# Nanobody substitutions against an XRE family regulator

The target is an XRE family transcriptional regulator from Empedobacter, or possibly one domain of it.

Target sequence: MKYEKITNKEEATQAVLQIRQDINNYTNDTELAKDLKMAKLTLYKRLAFSDWKAHEINTLNELLNSFNEKV

Starting nanobody binder, numbered sequentially along the chain: DVQLVESGGGLVQAGGSLRVSCAASGRTKYIATMGWFRQAPGKEREFVAAIRWGGGNTYYADSVKGRFTISRDSAKNTVYLQMNSLKPEDTAVYYCAAGFPRYRGTGTSEDDYDYWGQGTQVTVSS

A model of the two together, with the target as the first chain:
């Protein structure tokens, strides 16, 4: 089942944790943070506290949408 | 944006073994699952085997359990299917597939996959 649009901070944390688990062998946290347009330390803070900003959730939704669309 | 290239198909006698390979290139960073499907003449394409990238869990169709083994070389973005104790009923075009992350996707359905290879013919003679 494809990811649906993330609408809150707790959903954002769970989606990113799941992505990390799913792709562990090819992507490290540095590359995921880069794709989310944030520093790695910022990513860890978001995962620990679920304090995602609106534009970060928008960026996450763009990444998730790219998983759902063929290019 | 992801290209899959199968190799290793061919003709083999019943009871024999064959290994097919699938190499992924392009936007491979987010591949979560790779798998094999097959289509025999006049039949619908069916699931054969899948491997989850993050945890390495494997899944098999009942018809191939104990005979086929899926494996990966994650450094090379390559998946393998070792086919042992081959039967004429295994004759088919074998397709490699790759998918990005999904909710509740185990990799056993075609809907779990975004990209498909061209297929490689495996023919098992009696």
């Amino acid at each position: 089942m494809k990811y649906e649009k993330i609408t809150n901070k707790e959903e954002a944390t769970q989606a990113v944790l799941q992505i990390r688990q799913d792709i562990n062998n090819y992507t490290n946290d540095t590359e995921l943070a880069k794709d989310l347009k944030m520093a790695k330390l910022t990513l860890y803070k978001r995962l620990a506290f679920s304090d995602w900003k609106a534009h970060e959730i928008n960026t996450l939704n763009e990444l998730l949408n790219s998983f759902n669309e063929k290019v | 944006d992801v290209q899959l290239v199968e190799s290793g198909g061919g003709l083999v006698q019943a009871g024999g073994s064959l290994r097919v390979s699938c190499a992924a290139s392009g936007r491979t960073k987010y591949i979560a699952t790779m798998g094999w499907f097959r289509q025999a003449p006049g039949k619908e394409r069916e699931f054969v085997a899948a491997i989850r990238w993050g945890g390495g869990n494997t899944y098999y169709a009942d018809s191939v359990k104990g005979r086929f083994t899926i494996s990966r070389d994650s450094a090379k973005n390559t998946v393998y299917l070792q086919m042992n104790s081959l039967k004429p009923e295994d004759t088919a075009v074998y397709y490699c597939a790759a998918g990005f992350p999904r909710y509740r996707g185990t990799g056993t359905s075609e809907d779990d996959y975004d990209y498909w290879g061209q297929g490689t013919q495996v023919t098992v003679s009696s």

Every structure and outcome here is a computed prediction, and none comes from a binding measurement.

## 1. Position 31

Q: The starting design is the first parent. Its I31, in CDR1, only grazes target I23. What follows from I to H at position 31?

A: A large predicted loss. The mutant cannot be placed reliably on the target, so its contacts are unknown. A polar ring may fit this spot less well than a branched hydrocarbon.

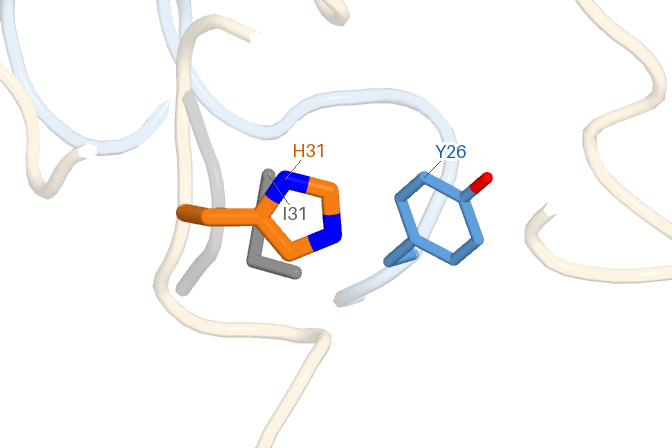
I to H at position 31, overlaid on the parent's pose near target Y26, with the old side chain gray, the new one orange and the target blue. The close-ups each come from a single predicted structure, whose polar contacts are dashed; the text goes by what most predictions agree on, which may be fewer bonds.

## 2. Position 102

Q: Binder R102, in CDR3, rests against target M1 and K2, close to the positive charge of K2. How does R to Y at position 102 fare?

A: The modelled interaction gets weaker, with no dependable binding geometry. Removing a possible repulsion is not enough, perhaps because flexible arginine follows the target's N-terminus better than a rigid ring.

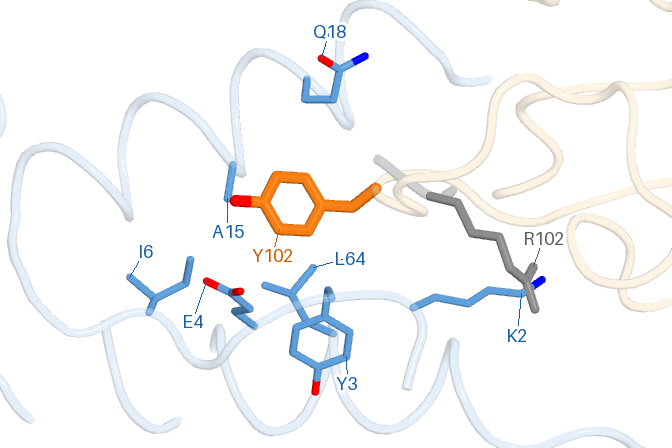
R to Y at position 102, with target residues including K2, Y3 and Q18.

## 3. Positions 27 and 115

Q: Binder R27, in CDR1, hydrogen-bonds to the side chain and backbone of target S66, while Y115, in CDR3, brushes target E69. What about R to H at position 27 with Y to L at position 115?

A: The predicted loss is large, and the binder's placement is uncertain. Histidine may be too short to reach target S66, but this mutant alone cannot separate the substitutions.

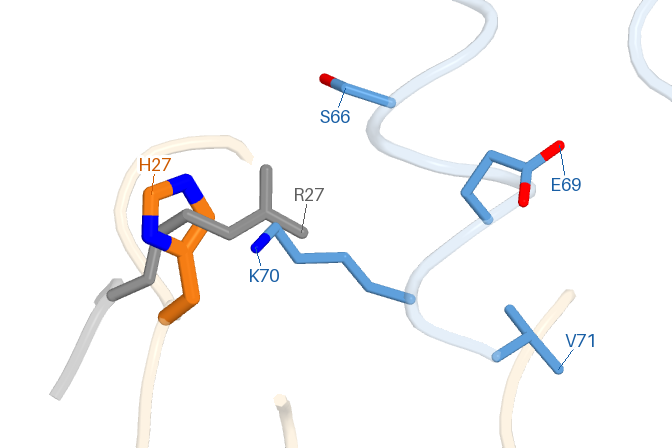
R to H at position 27, with target S66, E69, K70 and V71.

## 4. Positions 31 and 101

Q: Binder I31 lightly touches target I23, and P101, in CDR3, lies against target D22 and F67. What comes of I to R at position 31 plus P to R at position 101?

A: The modelled interaction gets much weaker, and no trustworthy complex emerges. Long, charged side chains may be hard to accommodate beside the target's nonpolar I23 and F67, though either substitution could be responsible.

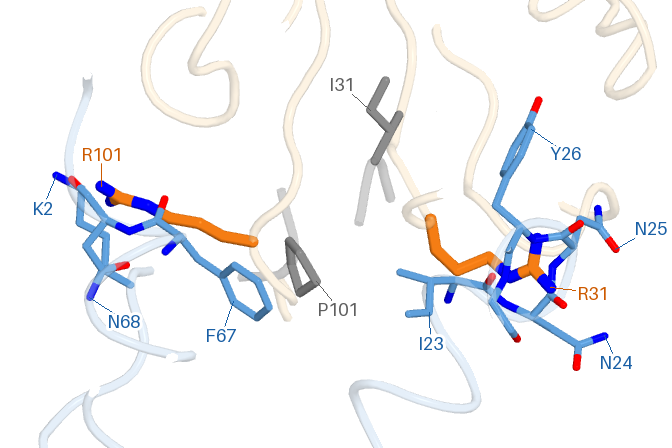
I to R at position 31 and P to R at position 101, overlaid on the parent's pose, with target residues including I23, Y26 and F67.

## 5. Position 57

Q: Binder N57, in CDR2, has no consistent contact with the target. What does N to S at position 57 do?

A: The prediction is essentially unchanged, and the parent stays. Serine finds no steady partner either, which probably explains why exchanging these small polar residues matters so little.

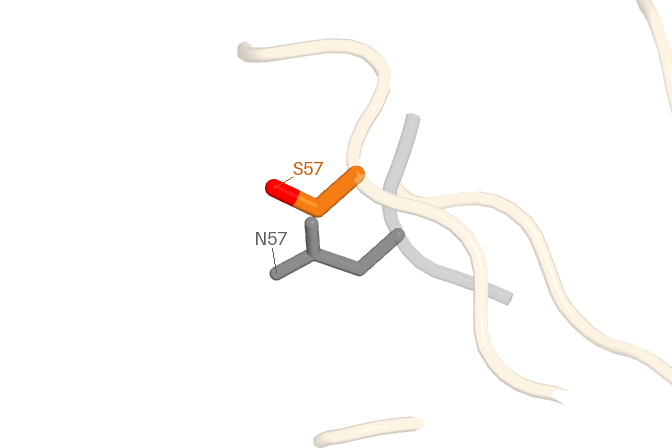
N to S at position 57, with no target residue near enough to draw.

## 6. Positions 31 and 103

Q: Binder I31 skims target I23. Binder Y103, in CDR3, sits against target M1 and Y3 and forms a backbone-to-backbone hydrogen bond with M1. How do I to Y at position 31 and Y to K at position 103 fare together?

A: They bring a large predicted loss and leave the binding mode unresolved. Since histidine alone is poorly tolerated at position 31, another ring there is a plausible cause, but the two effects are not separated here.

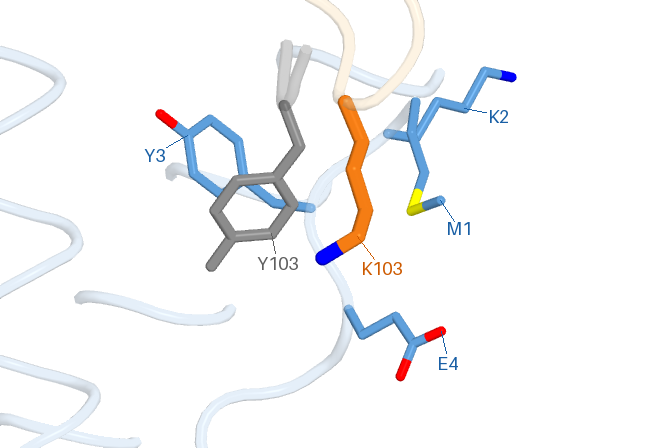
Y to K at position 103, overlaid on the parent's pose beside target M1, K2, Y3 and E4.

## 7. Position 115

Q: Binder Y115 makes only glancing contact with target E69. What happens with Y to L at position 115 by itself?

A: A predicted loss, milder than when paired with the substitution at position 27, which suggests that binder R27 contributes too. The new contacts are uncertain, but leucine may suit the charged neighborhood poorly because it offers no polar group.

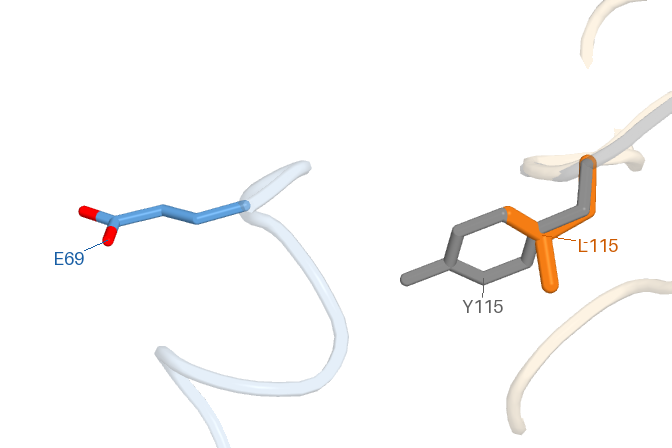
Y to L at position 115, overlaid on the parent's pose near target E69.

## 8. Position 53

Q: Binder W53, in CDR2, leans on target Y26 and hydrogen-bonds to it, while its backbone bonds to target N25. What is the effect of W to F at position 53?

A: The modelled interaction holds about level, and the substitution is not kept. Phenylalanine gives up those contacts and merely brushes target D22 and N24, so tryptophan's interactions may be worth less than they appear.

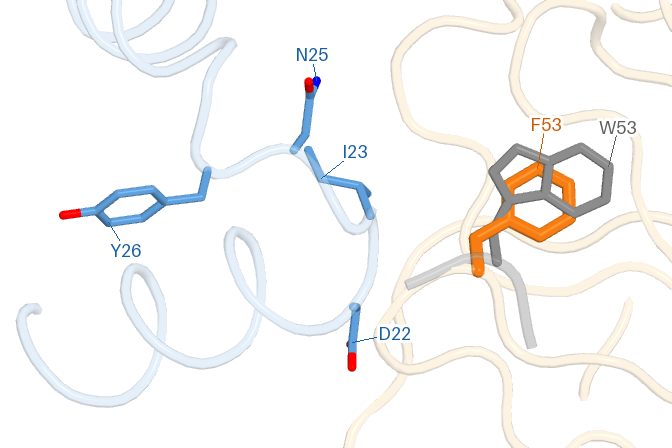
W to F at position 53, with target D22, I23, N25 and Y26.

## 9. Position 101

Q: Binder P101 nestles against target D22 and F67. How does the design respond to P to M at position 101?

A: With a large predicted loss and no settled placement. Methionine is nonpolar, so added charge cannot explain this result. Proline's compact shape, or its restraint of the CDR3 backbone, may be what both methionine and the earlier arginine lack.

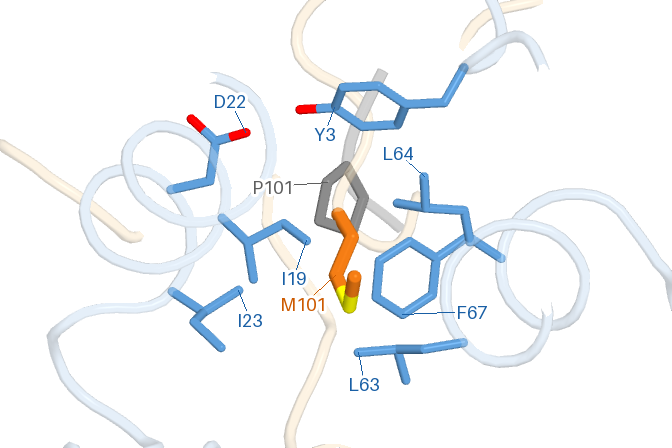
P to M at position 101, overlaid on the parent's pose, with target residues including I19, D22, I23 and F67.

## 10. Position 114

Q: Binder D114, in CDR3, is in faint contact with target F67 and K70. Where does D to Q at position 114 lead?

A: To a predicted gain, and this mutant becomes the parent. Glutamine touches the same residues just as lightly. Elsewhere, binder R27 loses its bond to the backbone of target S66, and binder R102 no longer holds its charge near target K2. That may ease repulsion, but the contacts do not clearly explain the gain.

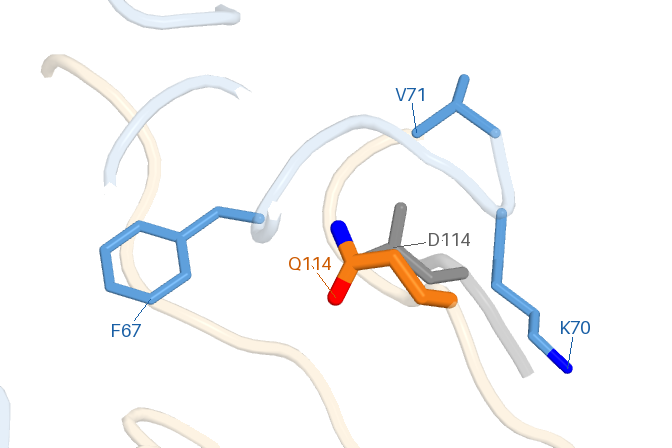
D to Q at position 114, with target F67, K70 and V71.

## 11. Position 100

Q: Binder F100, in CDR3, lies against F67 on a target helix. What does F to W at position 100 bring?

A: The modelled interaction becomes far weaker, without a reliable arrangement of the two proteins. Tryptophan is still aromatic, so the position may depend on the particular size and shape of phenylalanine.

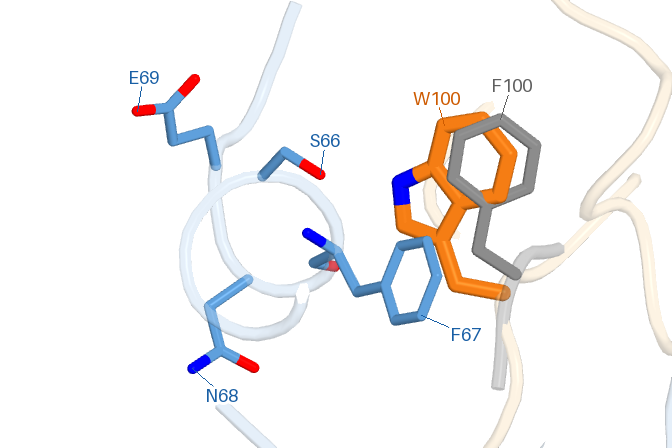
F to W at position 100, with target S66, F67, N68 and E69.

## 12. Position 30

Q: Binder Y30, in CDR1, sits among target I19, I23, L32, D35, L63 and F67, and hydrogen-bonds to D35. What follows from Y to H at position 30?

A: A large predicted loss, with the binder's position left in doubt. Histidine can form hydrogen bonds, but its smaller, more polar ring probably fills this mostly hydrophobic pocket poorly.

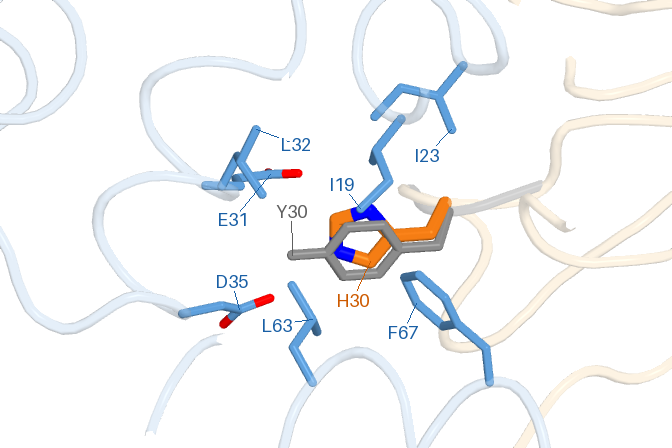
Y to H at position 30, overlaid on the parent's pose, with target residues including I19, L32, D35 and F67.

## 13. Position 100

Q: The parent's F100 meets target F67. How does F to V at position 100 turn out?

A: The predicted loss is large, and no dependable contacts can be read. Valine is hydrophobic but probably too short to replace the ring. Together with the tryptophan mutant, this suggests a narrow size preference.

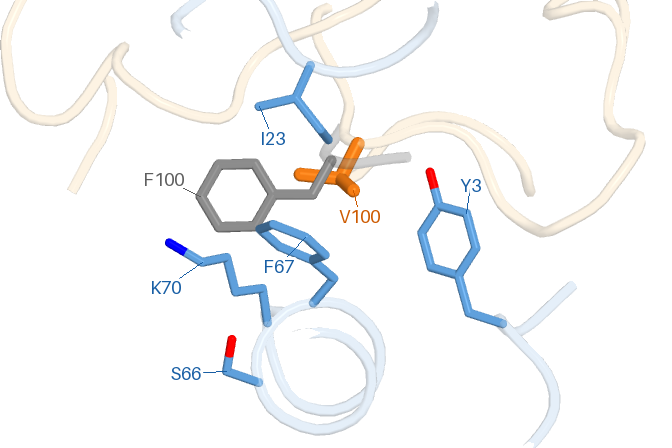
F to V at position 100, with target Y3, I23, S66, F67 and K70.

## 14. Positions 103 and 106

Q: Binder Y103 contacts target M1 and Y3 and pairs its backbone with that of M1. Binder T106, also in CDR3, has no lasting target contact. What about Y to K at position 103 with T to S at position 106?

A: The modelled interaction gets stronger, and both substitutions enter the parent. Binder K103 keeps tyrosine's contacts and adds a hydrogen bond from its backbone to target Q18, while binder S106 remains without a steady partner. Binder R104 gains a backbone-to-backbone bond with target M1, and binder Y115 loses its packing against target K70.

CDR3 may now lie better along the target's N-terminus, though neither substitution can take sole credit. The result also points toward position 31 as the trouble in mutant 6.

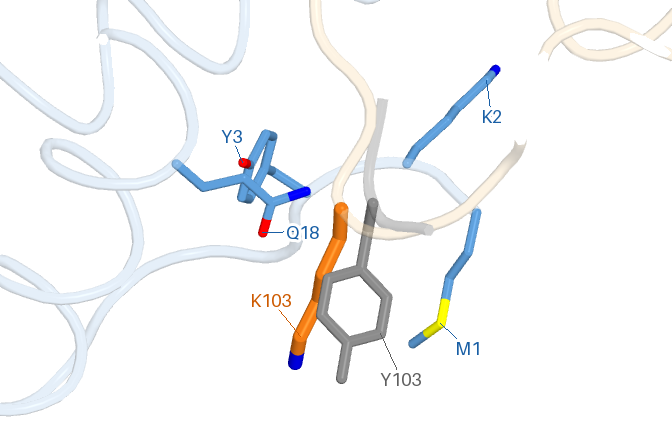
Y to K at position 103, with target M1, K2, Y3 and Q18.

## 15. Position 30

Q: Binder Y30 occupies the pocket between the target's helices and hydrogen-bonds to the acidic target D35. What comes of Y to R at position 30?

A: A much weaker modelled interaction, with no well-defined complex. Arginine could in principle pair with aspartate, but putting its charge among the target's I19, I23, L32 and L63 probably costs more than that would return.

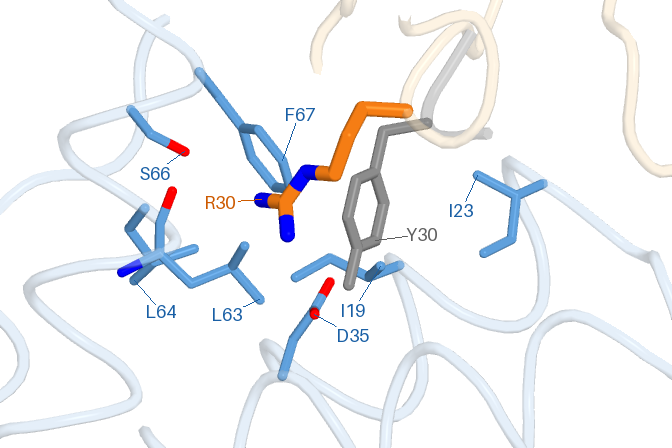
Y to R at position 30, overlaid on the parent's pose, with target residues including I19, I23, D35 and L63.

## 16. Position 103

Q: Binder K103 rests against target M1 and Y3, and its backbone hydrogen-bonds to target M1 and Q18. What does K to G at position 103 do?

A: It causes a large predicted loss, and the docking becomes uncertain. Glycine retains the backbone groups but removes side-chain packing and adds flexibility. Since tyrosine and lysine both serve here, a substantial side chain may help hold the backbone in place.

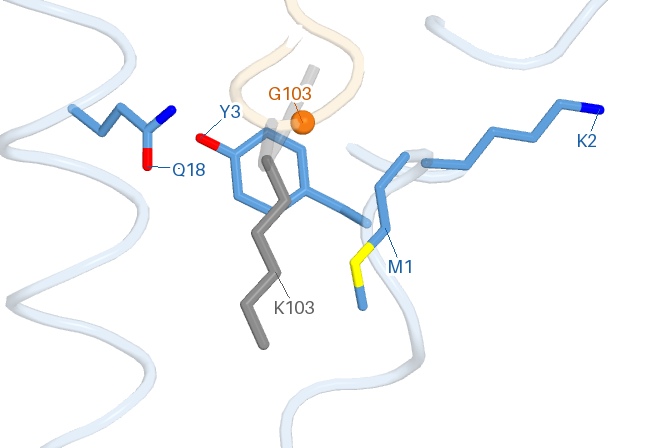
K to G at position 103, overlaid on the parent's pose beside target M1, K2, Y3 and Q18.

## 17. Position 104

Q: Binder R104, in CDR3, lies against target M1, and their backbones share a hydrogen bond. How does R to Y at position 104 compare?

A: There is no appreciable predicted change, so the parent keeps arginine. Tyrosine makes the same contacts, although binder K103 loses its packing with target M1. A position that works largely through its backbone can plausibly accept either side chain.

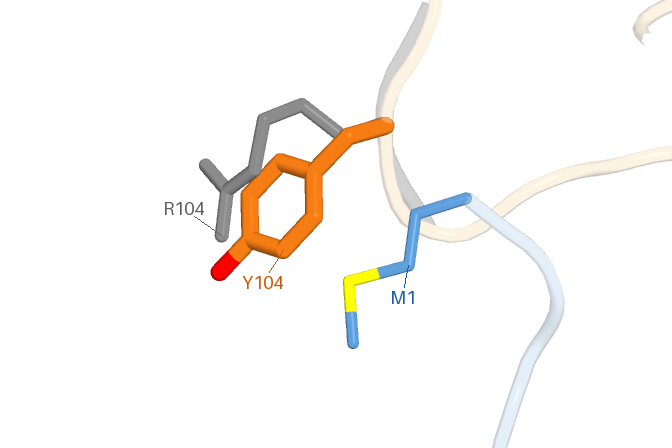
R to Y at position 104, beside target M1.

## 18. Position 30

Q: The ring of binder Y30 meets the target's hydrophobic pocket, with a hydrogen bond to target D35. What is the result of Y to V at position 30?

A: The modelled interaction gets far weaker, and the binder finds no convincing placement. Valine has neither tyrosine's reach nor its hydroxyl. Taken with histidine and arginine, it suggests that the pocket favors a large, uncharged ring with a polar tip.

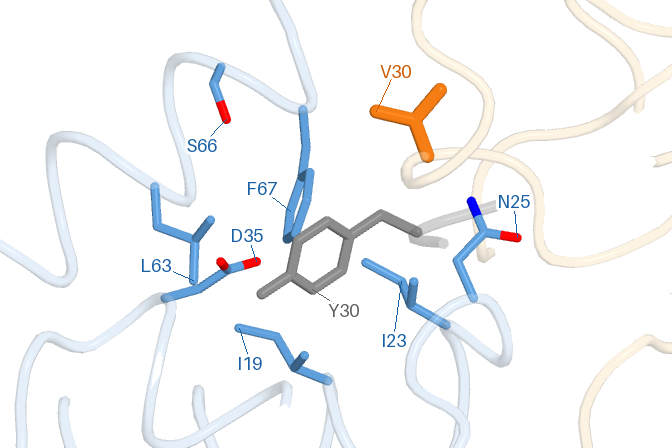
Y to V at position 30, with target residues including I19, I23, D35 and F67.

## 19. Position 115

Q: Binder Y115 now grazes E69 and V71 in the target's C-terminal tail. What happens with Y to R at position 115?

A: A predicted gain, and the substitution is kept. Arginine hydrogen-bonds to the backbone of target E69 and settles against target V71. Binder D111 also gains a salt bridge with target K70, and binder Q114 comes to rest on target E69. Unlike leucine, arginine offers long reach and hydrogen-bond donors, which may draw the tail against CDR3.

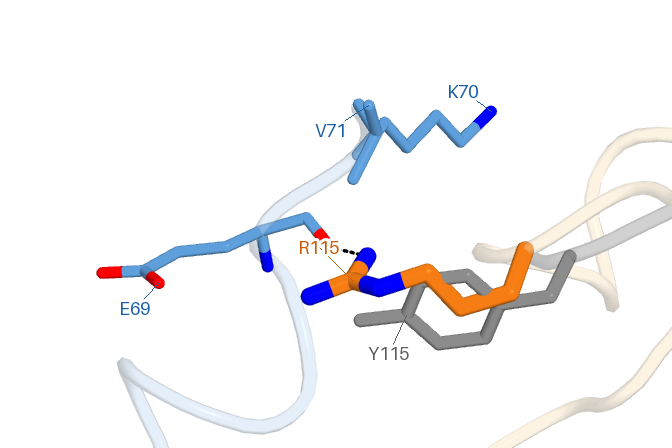
Y to R at position 115, with target E69, K70 and V71.

## The resulting design

Mutant 19 is the best design overall, with a large predicted gain over the start. It carries D to Q at position 114, Y to K at position 103, T to S at position 106 and Y to R at position 115, all in CDR3, and its interface is modelled with confidence.

Final sequence: DVQLVESGGGLVQAGGSLRVSCAASGRTKYIATMGWFRQAPGKEREFVAAIRWGGGNTYYADSVKGRFTISRDSAKNTVYLQMNSLKPEDTAVYYCAAGFPRKRGSGTSEDDYQRWGQGTQVTVSS

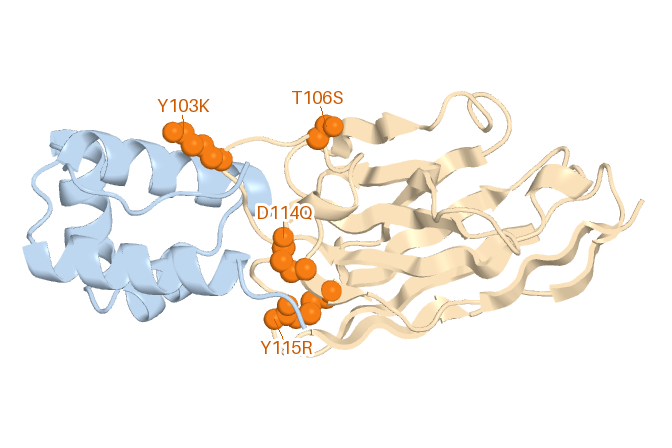
The whole final complex, with the target pale blue, the binder pale orange and the side chains that differ from the start as orange spheres.

## What this target wants from a binder

The predictions favor a closely fitted hydrophobic core. Binder Y30 fills the pocket between the target's helices and bonds to target D35, F100 meets target F67, and P101 lies against target I19, I23 and F67. Isoleucine is also favored at binder position 31, despite its slight contact.

Around that core, the favored design has polar partners: binder R27 for target S66, K29 for target E31 and D35, and R52 and the G54 backbone for target D22. Of these binder positions, only 27 is tested by substitution.

The predictions also favor a CDR3 that engages both ends of the target chain. Binder residues 102 to 104 follow the N-terminus with backbone hydrogen bonds and substantial side chains, with arginine preferred to tyrosine at 102. Binder D111, Q114 and R115 hold the C-terminal tail with charged or polar side chains.

Binder positions 53, 57 and 104 tolerate the substitutions tried, without predicted benefit. The models argue against replacing Y30, I31 or P101, resizing F100, or putting glycine at 103 or leucine at 115.